Designing a minibinder against an invasion associated locus B protein

The target is a bacterial protein of the invasion associated locus B family.

Target sequence: MNKRVWAGLLLAAGLAAPAFGQTAAFKGKNGDWSVYANDAGAKKTCFAVAQPRSKKPKNVKRDPIYFYVSIWPKDKVANEISVKMGYPLKPGVDATIKIADKTFKLFTKGQGAYVEKAAVEKEVVAAMKAGAVMVVQGRSTRGTLTTDEYSLTGISKALEAASAACK

The starting binder has 79 residues: MTLREFMKSKKFEKYFEKQMKKYKNFDDFMKLMEKVAKKFKKSGGGSSSASSASSSASDSEVFYAFIYLQALRYFKYKD

Modelled complex:
């Protein structure tokens, strides 16, 4: 019954695949932080990812929310922070990360929030490893302020696992 | 073919790159990816491959974790 869909898609490509899809794998979970790796040559990446434990306001529909810390060996990037906020972020209004008494700015594009400079990404990761809770805030195009709370339990081990997978 | 098998394929890699270039924004691209994932569920692809092993993740979890990151990164650097 289902063979026609798969066979059609598979045969249409007719190409020898690079290792891209063969190494895309879940590597484990530490606290709320899941580790994935994709060994695909120039697109190789390993990352830790979590969803927030608390999302406010609760009465607003949002697409799935993910916080990433990613490694891109071919680009020599070790601590890239990107956040899928689950809604279109207001242009020109920064999102923020708060960990303990530290606040970091995130520039926004569409639903994505990012740290601009690699040096600041290192500071954010250091704060994550030292902290217990991380709060991410953003403002929607409609003006809604969102507040997402993440547990940082397990982040140090998750990042070690991601780094090991990308060596 | 399962979703996991499909996303490991060269065919998926070319399809993903082609589609990502066609879409001007994250939301429109992600709506397409959700439809792709749903087709594998409706066609009876191995969505039941999930096990109770602590080191495993469902095909859908792997798909979204990977796809969202790739899309976020693409649109981060897009002018």
């Amino acid at each position: 019954m289902n063979k026609r869909v798969w066979a059609g898609l598979l045969l249409a490509a007719g190409l020898a695949a690079p290792a891209f899809g063969q190494t895309a794998a879940f590597k484990g979970k530490n606290g709320d932080w899941s580790v994935y790796a994709n060994d695909a040559g120039a697109k190789k990446t390993c990352f830790a990812v979590a969803q927030p434990r608390s999302k406010k306001p609760k009465n607003v529909k949002r697409d799935p929310i993910y916080f990433y810390v990613s490694i891109w060996p071919k680009d020599k990037v070790a601590n890239e922070i990107s956040v899928k906020m689950g809604y279109p972020l207001k242009p020109g209004v920064d999102a923020t990360i708060k960990i303990a008494d530290k606040t970091f700015k995130l520039f926004t594009k569409g639903q994505g929030a990012y740290v601009e400079k690699a040096a600041v990404e290192k500071e954010v990761v250091a704060a994550m490893k030292a902290g217990a809770v991380m709060v991410v805030q953003g403002r929607s195009t409609r003006g809604t302020l969102t507040t997402d709370e993440y547990s940082l339990t397990g982040i140090s081990k998750a990042l070690e696992a991601a780094s090991a997978a990308c060596k | 073919m399962t979703l996991r098998e499909f996303m490991k394929s060269k065919k998926f890699e070319k399809y993903f790159e082609k589609q990502m270039k066609k879409y001007k924004n994250f939301d429109d691209f992600m709506k397409l990816m959700e439809k792709v994932a749903k087709k594998f569920k409706k066609s009876g692809g191995g969505s039941s491959s999930a096990s109770s092993a602590s080191s495993s993740a469902s095909d859908s979890e792997v798909f979204y974790a990977f796809i969202y990151l790739q899309a976020l990164r693409y649109f981060k650097y897009k002018d």

The site is mostly a face of beta strands, where the binder's fourth helix lies across the target's aromatic Tyr36, Phe47, Tyr66, Tyr68, Trp72 and Tyr114, with charged Asp75, Glu80 and Lys84 nearby. Every structure and effect described here comes from computational prediction, not measurement.

Each round edits the working design, the best so far, and is compared with it. Edited positions always belong to the binder, and the residues they touch to the target.

We begin with S9T and L69H. Ser9, in a loop, has no steady contact, while Leu69, in the fourth helix, rests against the target's Phe47, Tyr68, Ser70 and Trp72. What happens when a polar ring replaces this leucine?

Result: The pair is predicted to be beneficial and enters the working design. His69 keeps those neighbors, reaches Thr45, and hydrogen bonds to Ser70 and, through a backbone contact, Tyr68. Thr9 finds no steady partner, so histidine's blend of packing and polarity is the likelier cause, though it is not tested alone.

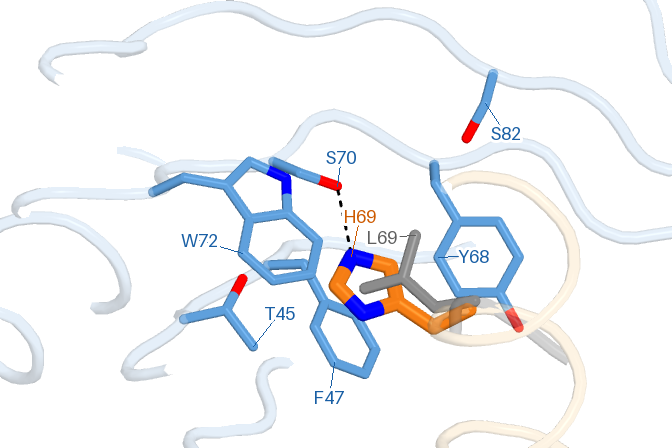
L69H, with the old side chain gray, the new one orange, and target residues including Phe47, Ser70 and Trp72 blue. In every panel, a dashed line is a polar contact in that particular model; a bond that most other predictions lack is treated as absent in the text.

In the same helix, Val62 touches the target's Tyr36, and binder Tyr68 meets the target's Pro64, Tyr66, Tyr68 and Lys84. How do V62K and Y68F fare?

Result: They are expected to reduce affinity and are dropped. Lys62 still touches Tyr36, while Phe68 loses the target's Tyr68. Either the added charge or the altered ring could be responsible.

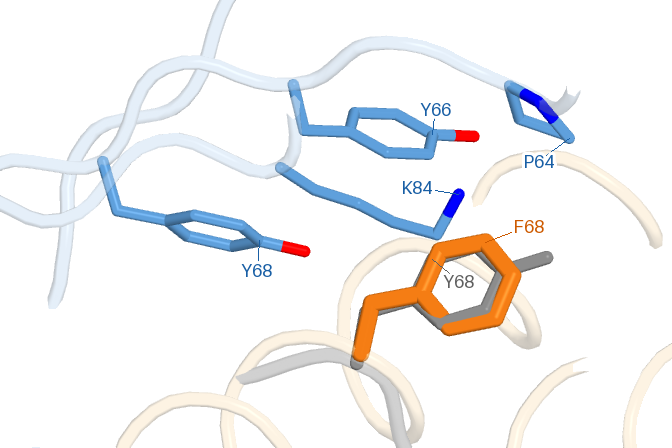
Y68F beside the target's Pro64, Tyr66, Tyr68 and Lys84.

Loop residue Ser55 grazes the target's Phe26. Lys76, ending the fourth helix, forms a salt bridge with Glu80, lies against Phe107 and Tyr114, and makes a backbone hydrogen bond with Lys109. What do S55W and K76F do?

Result: The prediction is strongly deleterious, and both are discarded. No reliable binding arrangement emerges. Phenylalanine cannot pair with an acid as lysine does, which may matter, but the bulky tryptophan is also a suspect.

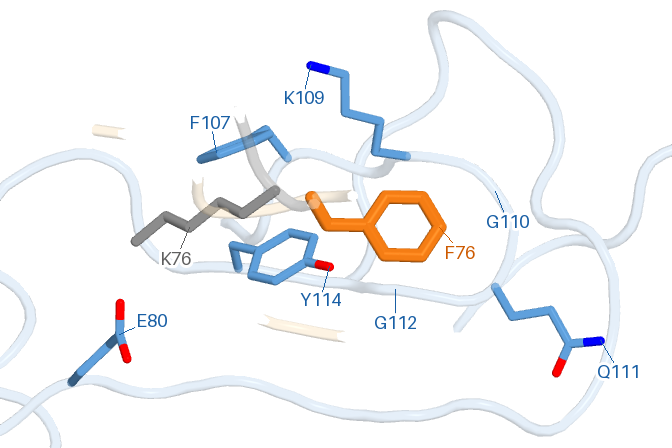
K76F laid onto the earlier design's pose, near the target's Glu80, Phe107 and Tyr114.

Asp27, in the third helix, hydrogen bonds to the target's Gln111 and sits near the like-charged Asp63. Phe66, in the fourth, contacts Ala24, Tyr36, Ala37, Asn38 and Phe47. What follows from D27E and F66W?

Result: The change is predicted to be neutral and is not kept. Glu27 only brushes Gln111, and Trp66 trades Tyr36 and Ala37 for Thr23 and Thr45. Gains and losses may cancel.

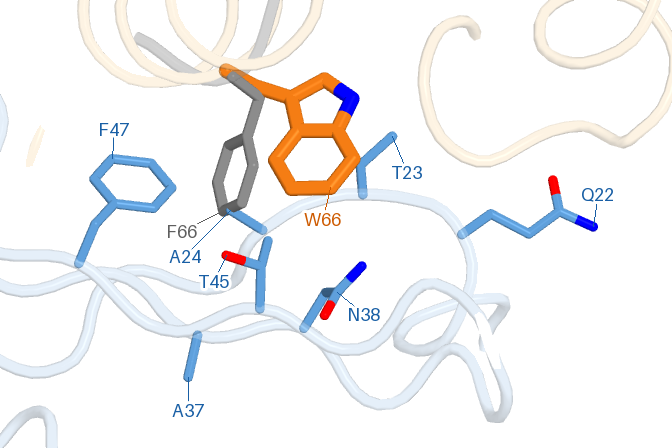
F66W near the target's Ala24, Asn38, Thr45 and Phe47.

Next come K8F and L72E. Lys8, in the first helix, touches the target's Gln22. Leu72, in the fourth, nestles among the target's Tyr68, Ser82, Val83, Lys84 and Tyr114. How does the interface respond?

Result: Affinity is expected to fall sharply, so the working design stands. The model cannot place this binder with confidence. Burying a carboxylate where leucine sat is a plausible cause, although K8F may contribute.

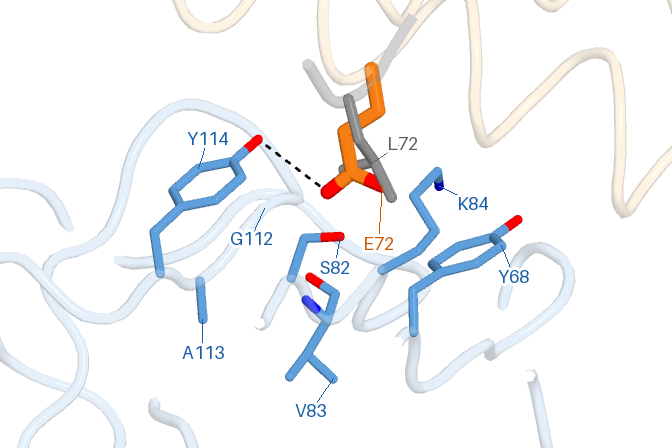
L72E among the target's Tyr68, Val83, Lys84 and Tyr114.

His69 hydrogen bonds to the target's Ser70 beside Phe47 and Trp72, and Lys78, in the tail, makes a backbone hydrogen bond with Lys109. What about H69K with K78Q?

Result: This pair is predicted to be deleterious and is set aside. Gln78 preserves the backbone bond. Lys69 bonds to Thr45 but loses Ser70, suggesting that a flexible, charged chain suits this spot less well than histidine.

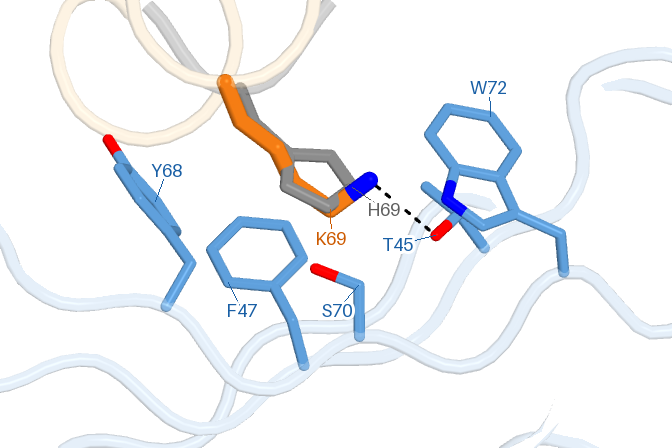
H69K with the target's Thr45, Phe47, Ser70 and Trp72.

Loop residue Ala57 touches the target's Phe26, and the terminal Asp79 skims Lys109. What is the effect of A57I and D79Y?

Result: The predicted effect is neutral, and neither is retained. Ile57 still touches Phe26, Tyr79 has no steady partner, and binder Lys78 loses its bond to Lys109. Extra bulk at these edges seems to offer little.

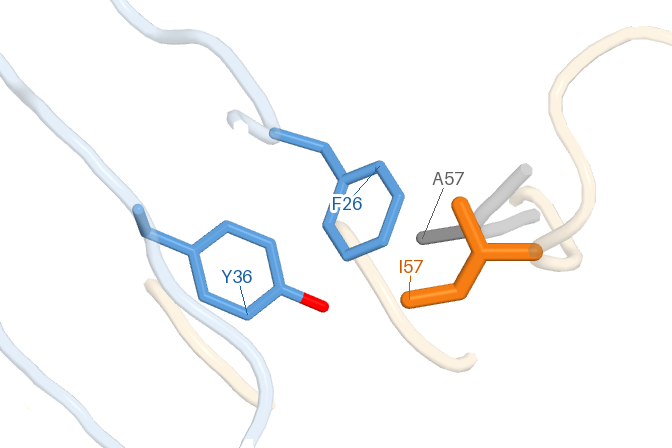
A57I near the target's Phe26 and Tyr36.

Ser55 lightly touches the target's Phe26, as Phe75 in the fourth helix does Lys109 and Tyr114. Where do S55V and F75H lead?

Result: Affinity is expected to stay about the same, as does the working design. Both contacts remain marginal, which probably explains the tolerance. Binder Tyr77 gains a hydrogen bond to Glu80 without evident benefit.

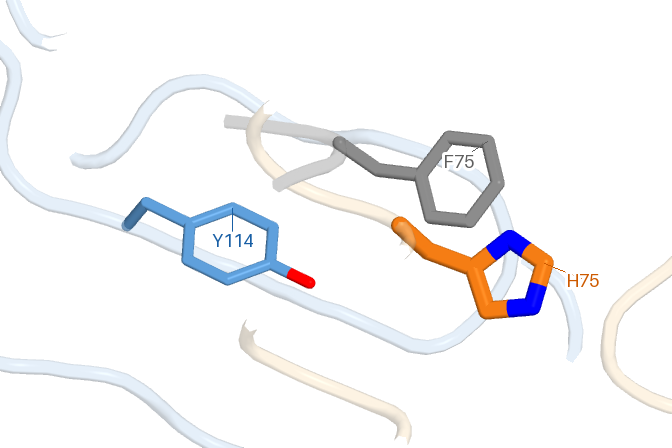
F75H beside the target's Tyr114.

Glu13, in the second helix, hydrogen bonds to the backbone of the target's Gly21. Ala65, in the fourth, touches Tyr36 and makes a backbone hydrogen bond with the target's Tyr68. What do E13V and A65I bring?

Result: They are expected to enhance affinity, and both are carried forward. Ile65 keeps alanine's contacts and adds the target's Phe47 and Tyr66, plausibly filling space between aromatic rings. Val13 now touches Ala40, and binder Glu17 bonds to the backbone of Ala42, so the credit may be shared.

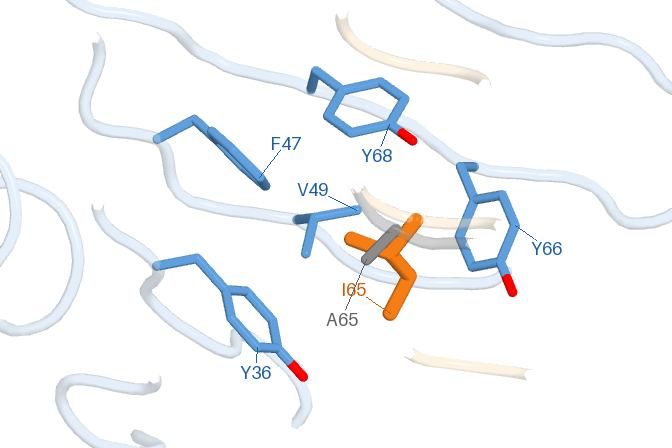
A65I among the target's Tyr36, Phe47, Val49 and Tyr66.

Lys11, in the second helix, has no steady partner, and Tyr64, in the fourth, only grazes the target's Tyr68. How do K11I and Y64I compare?

Result: Predicted to be deleterious, they are left behind. Ile11 makes no lasting contact, Ile64 skims the target's Tyr66 and Tyr68, and binder Glu17 loses its bond to Ala42. These small shifts do not clearly explain the decline.

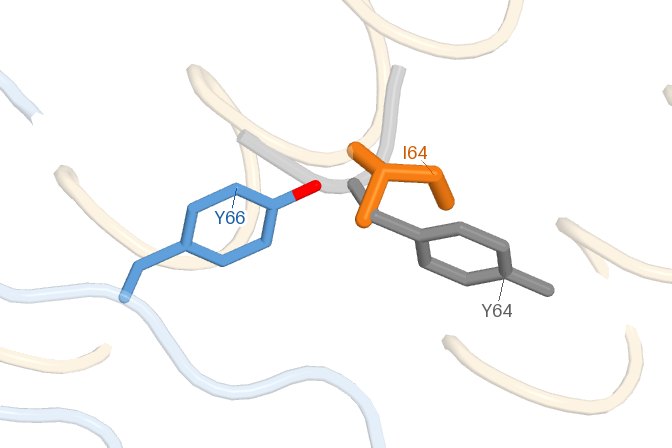
Y64I beside the target's Tyr66.

Lys39, in the third helix, makes no steady contact. Arg73, in the fourth, lies on the target's Trp72 and forms salt bridges with Asp75 and Glu80, though near the positive Lys43. What comes of K39V and R73L?

Result: A reduction in affinity is expected, and the edits are dropped. Val39 stays off the target. Leu73 still touches Trp72 and Glu80 but cannot form salt bridges, a loss that probably outweighs any relief from Lys43.

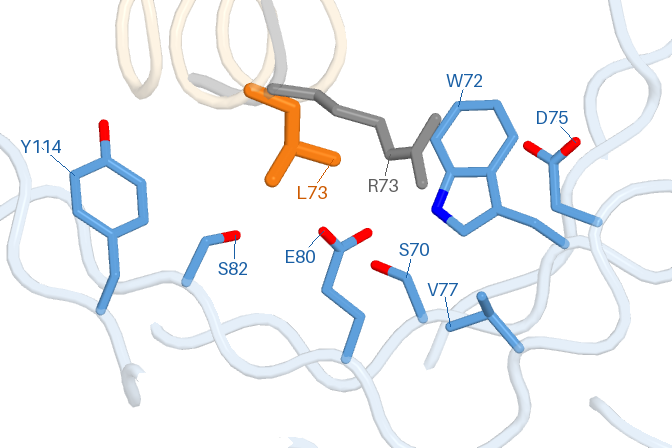
R73L near the target's Trp72, Asp75 and Glu80.

Now take H69Y and D79E. His69 bonds to the target's Ser70 amid aromatic neighbors, and Asp79 brushes Lys109. What does a larger ring do here?

Result: The pair is predicted to be deleterious and is not adopted. Glu79 remains peripheral. Tyr69 hydrogen bonds to Thr45 and Trp72 instead of Ser70, and the binder shifts, losing contacts with Ala40 and Ala42. Tyrosine may be too long to fit as histidine does.

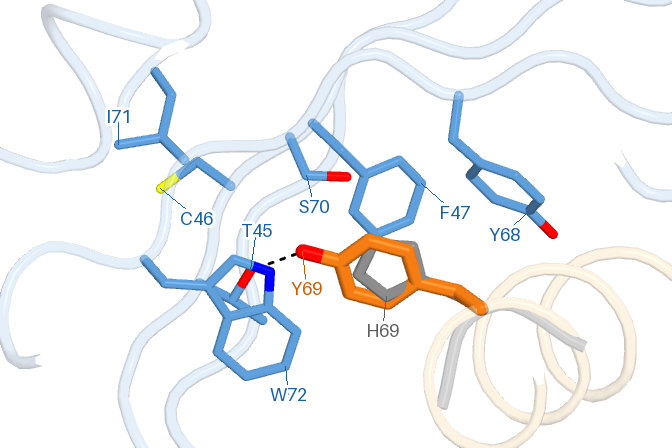
H69Y with the target's Thr45, Phe47, Ser70 and Trp72.

Ile65 sits against the target's Tyr36, Phe47 and Tyr66, and Leu72 against its Tyr68, Ser82, Lys84 and Tyr114. How do I65L and L72M behave?

Result: The outcome is predicted to be neutral, leaving the working design unchanged. Both keep their partners, and Met72 adds Val83. These positions apparently accept nonpolar chains of similar size.

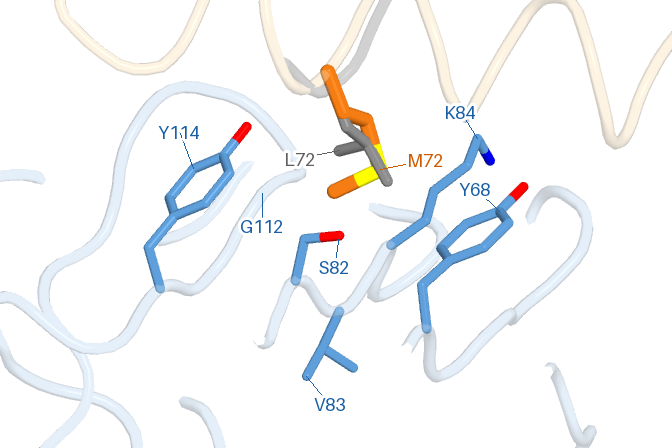
L72M among the target's Tyr68, Val83, Lys84 and Tyr114.

Consider I65E and Y68D. Ile65 occupies that aromatic patch, while binder Tyr68 touches the target's Pro64, Tyr66 and Lys84. What happens with acids at both positions?

Result: They are expected to reduce affinity and are discarded. Glu65 hydrogen bonds to Tyr36 but loses Phe47, and Asp68 gives up Pro64 while forming a salt bridge with Lys84. The new polar bonds may not repay the cost of stripping water from these charges.

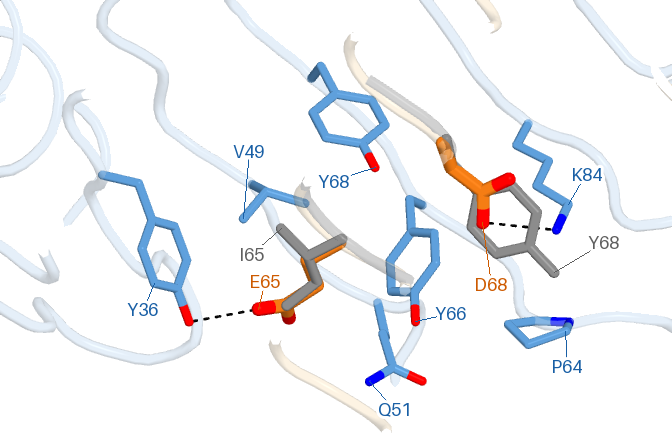
I65E and Y68D near the target's Tyr36, Tyr66 and Lys84.

His69 bonds to the target's Ser70, Arg73 pairs with Asp75 and Glu80, and both touch Trp72. What about H69S together with R73L?

Result: The combination is predicted to be strongly deleterious and is not kept. Ser69 retains only Phe47 and the target's Tyr68, the salt bridges vanish, and the binder shifts. The drop exceeds that of the earlier R73L pair, suggesting that losing histidine adds its own cost.

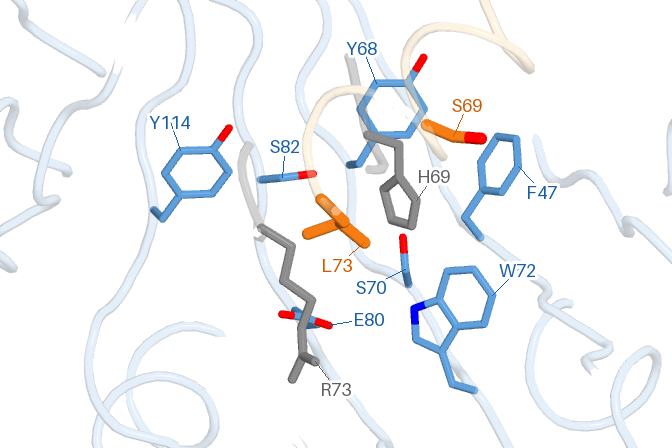
H69S and R73L near the target's Phe47, Ser70, Trp72 and Glu80.

Leu72 fits between the target's Tyr68, Ser82, Lys84 and Tyr114, while Asp79 skims Lys109. What do L72F and D79E produce?

Result: Expected affinity is reduced, so neither stays. Glu79 again hardly engages. Phe72 keeps Lys84 and meets Val83 and Gly112, but loses the other partners, including the backbone bond with Tyr114. A rigid ring probably fits poorly where leucine and methionine can settle.

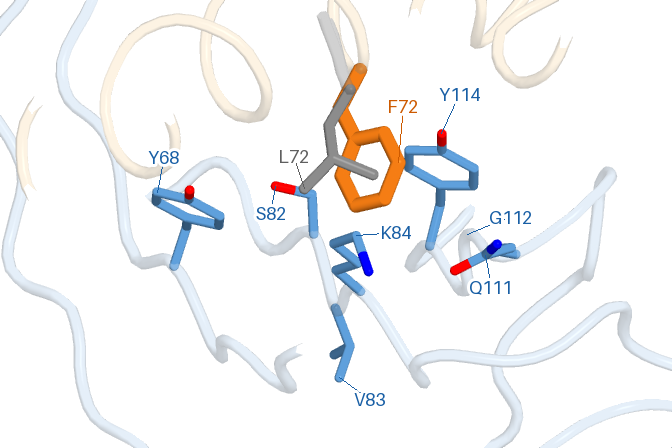
L72F near the target's Val83, Lys84, Gly112 and Tyr114.

Lys39 has no steady partner, and binder Tyr68 lies against the target's Pro64, Tyr66 and Lys84. How do K39E and Y68S turn out?

Result: They are predicted to be strongly beneficial and join the working design. Glu39 makes no steady contact, and Ser68 touches only the target's Tyr66. Elsewhere, the Ala40 and Ala42 contacts disappear, while binder Met7 and Lys8 gain backbone hydrogen bonds with Gln22, and Lys8 with Gly21 too. A smaller, uncharged residue may let the binder settle differently, but local contacts do not explain the gain, and neither edit is isolated.

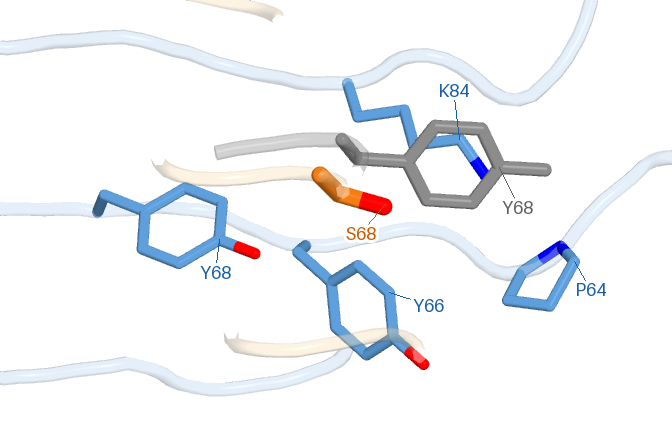
Y68S beside the target's Pro64, Tyr66, Tyr68 and Lys84.

The best design overall carries S9T, E13V, K39E, A65I, Y68S and L69H. Its interface is modelled with confidence and predicted to be far better than the starting one.

Final sequence: MTLREFMKTKKFVKYFEKQMKKYKNFDDFMKLMEKVAKEFKKSGGGSSSASSASSSASDSEVFYIFISHQALRYFKYKD

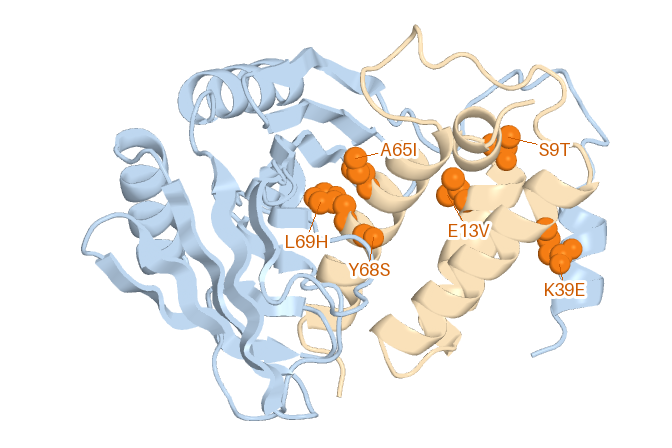
The whole final complex, with the target pale blue, the binder pale orange, and side chains that differ from the start as orange spheres.

What does this target want? The predictions favor an interface carried by the binder's fourth helix. Position 65 suits isoleucine or leucine against the target's Tyr36, Phe47 and Tyr66, with an aromatic residue at 66. Position 69 favors histidine, packing on Phe47 and Trp72 while bonding to Ser70, and position 72 takes leucine or methionine. Binder Arg73 and Lys76 supply positive charge opposite the target's Asp75 and Glu80. Serine at 68 and glutamate at 39 are favored as a pair, accompanied by backbone bonds from the first helix to the target's Gly21 and Gln22.

The predictions discourage acids at 65 and 72, phenylalanine at 72, lysine, tyrosine or serine at 69, and nonpolar replacements at 73 and 76. Because every edit had a companion, these preferences remain inferences.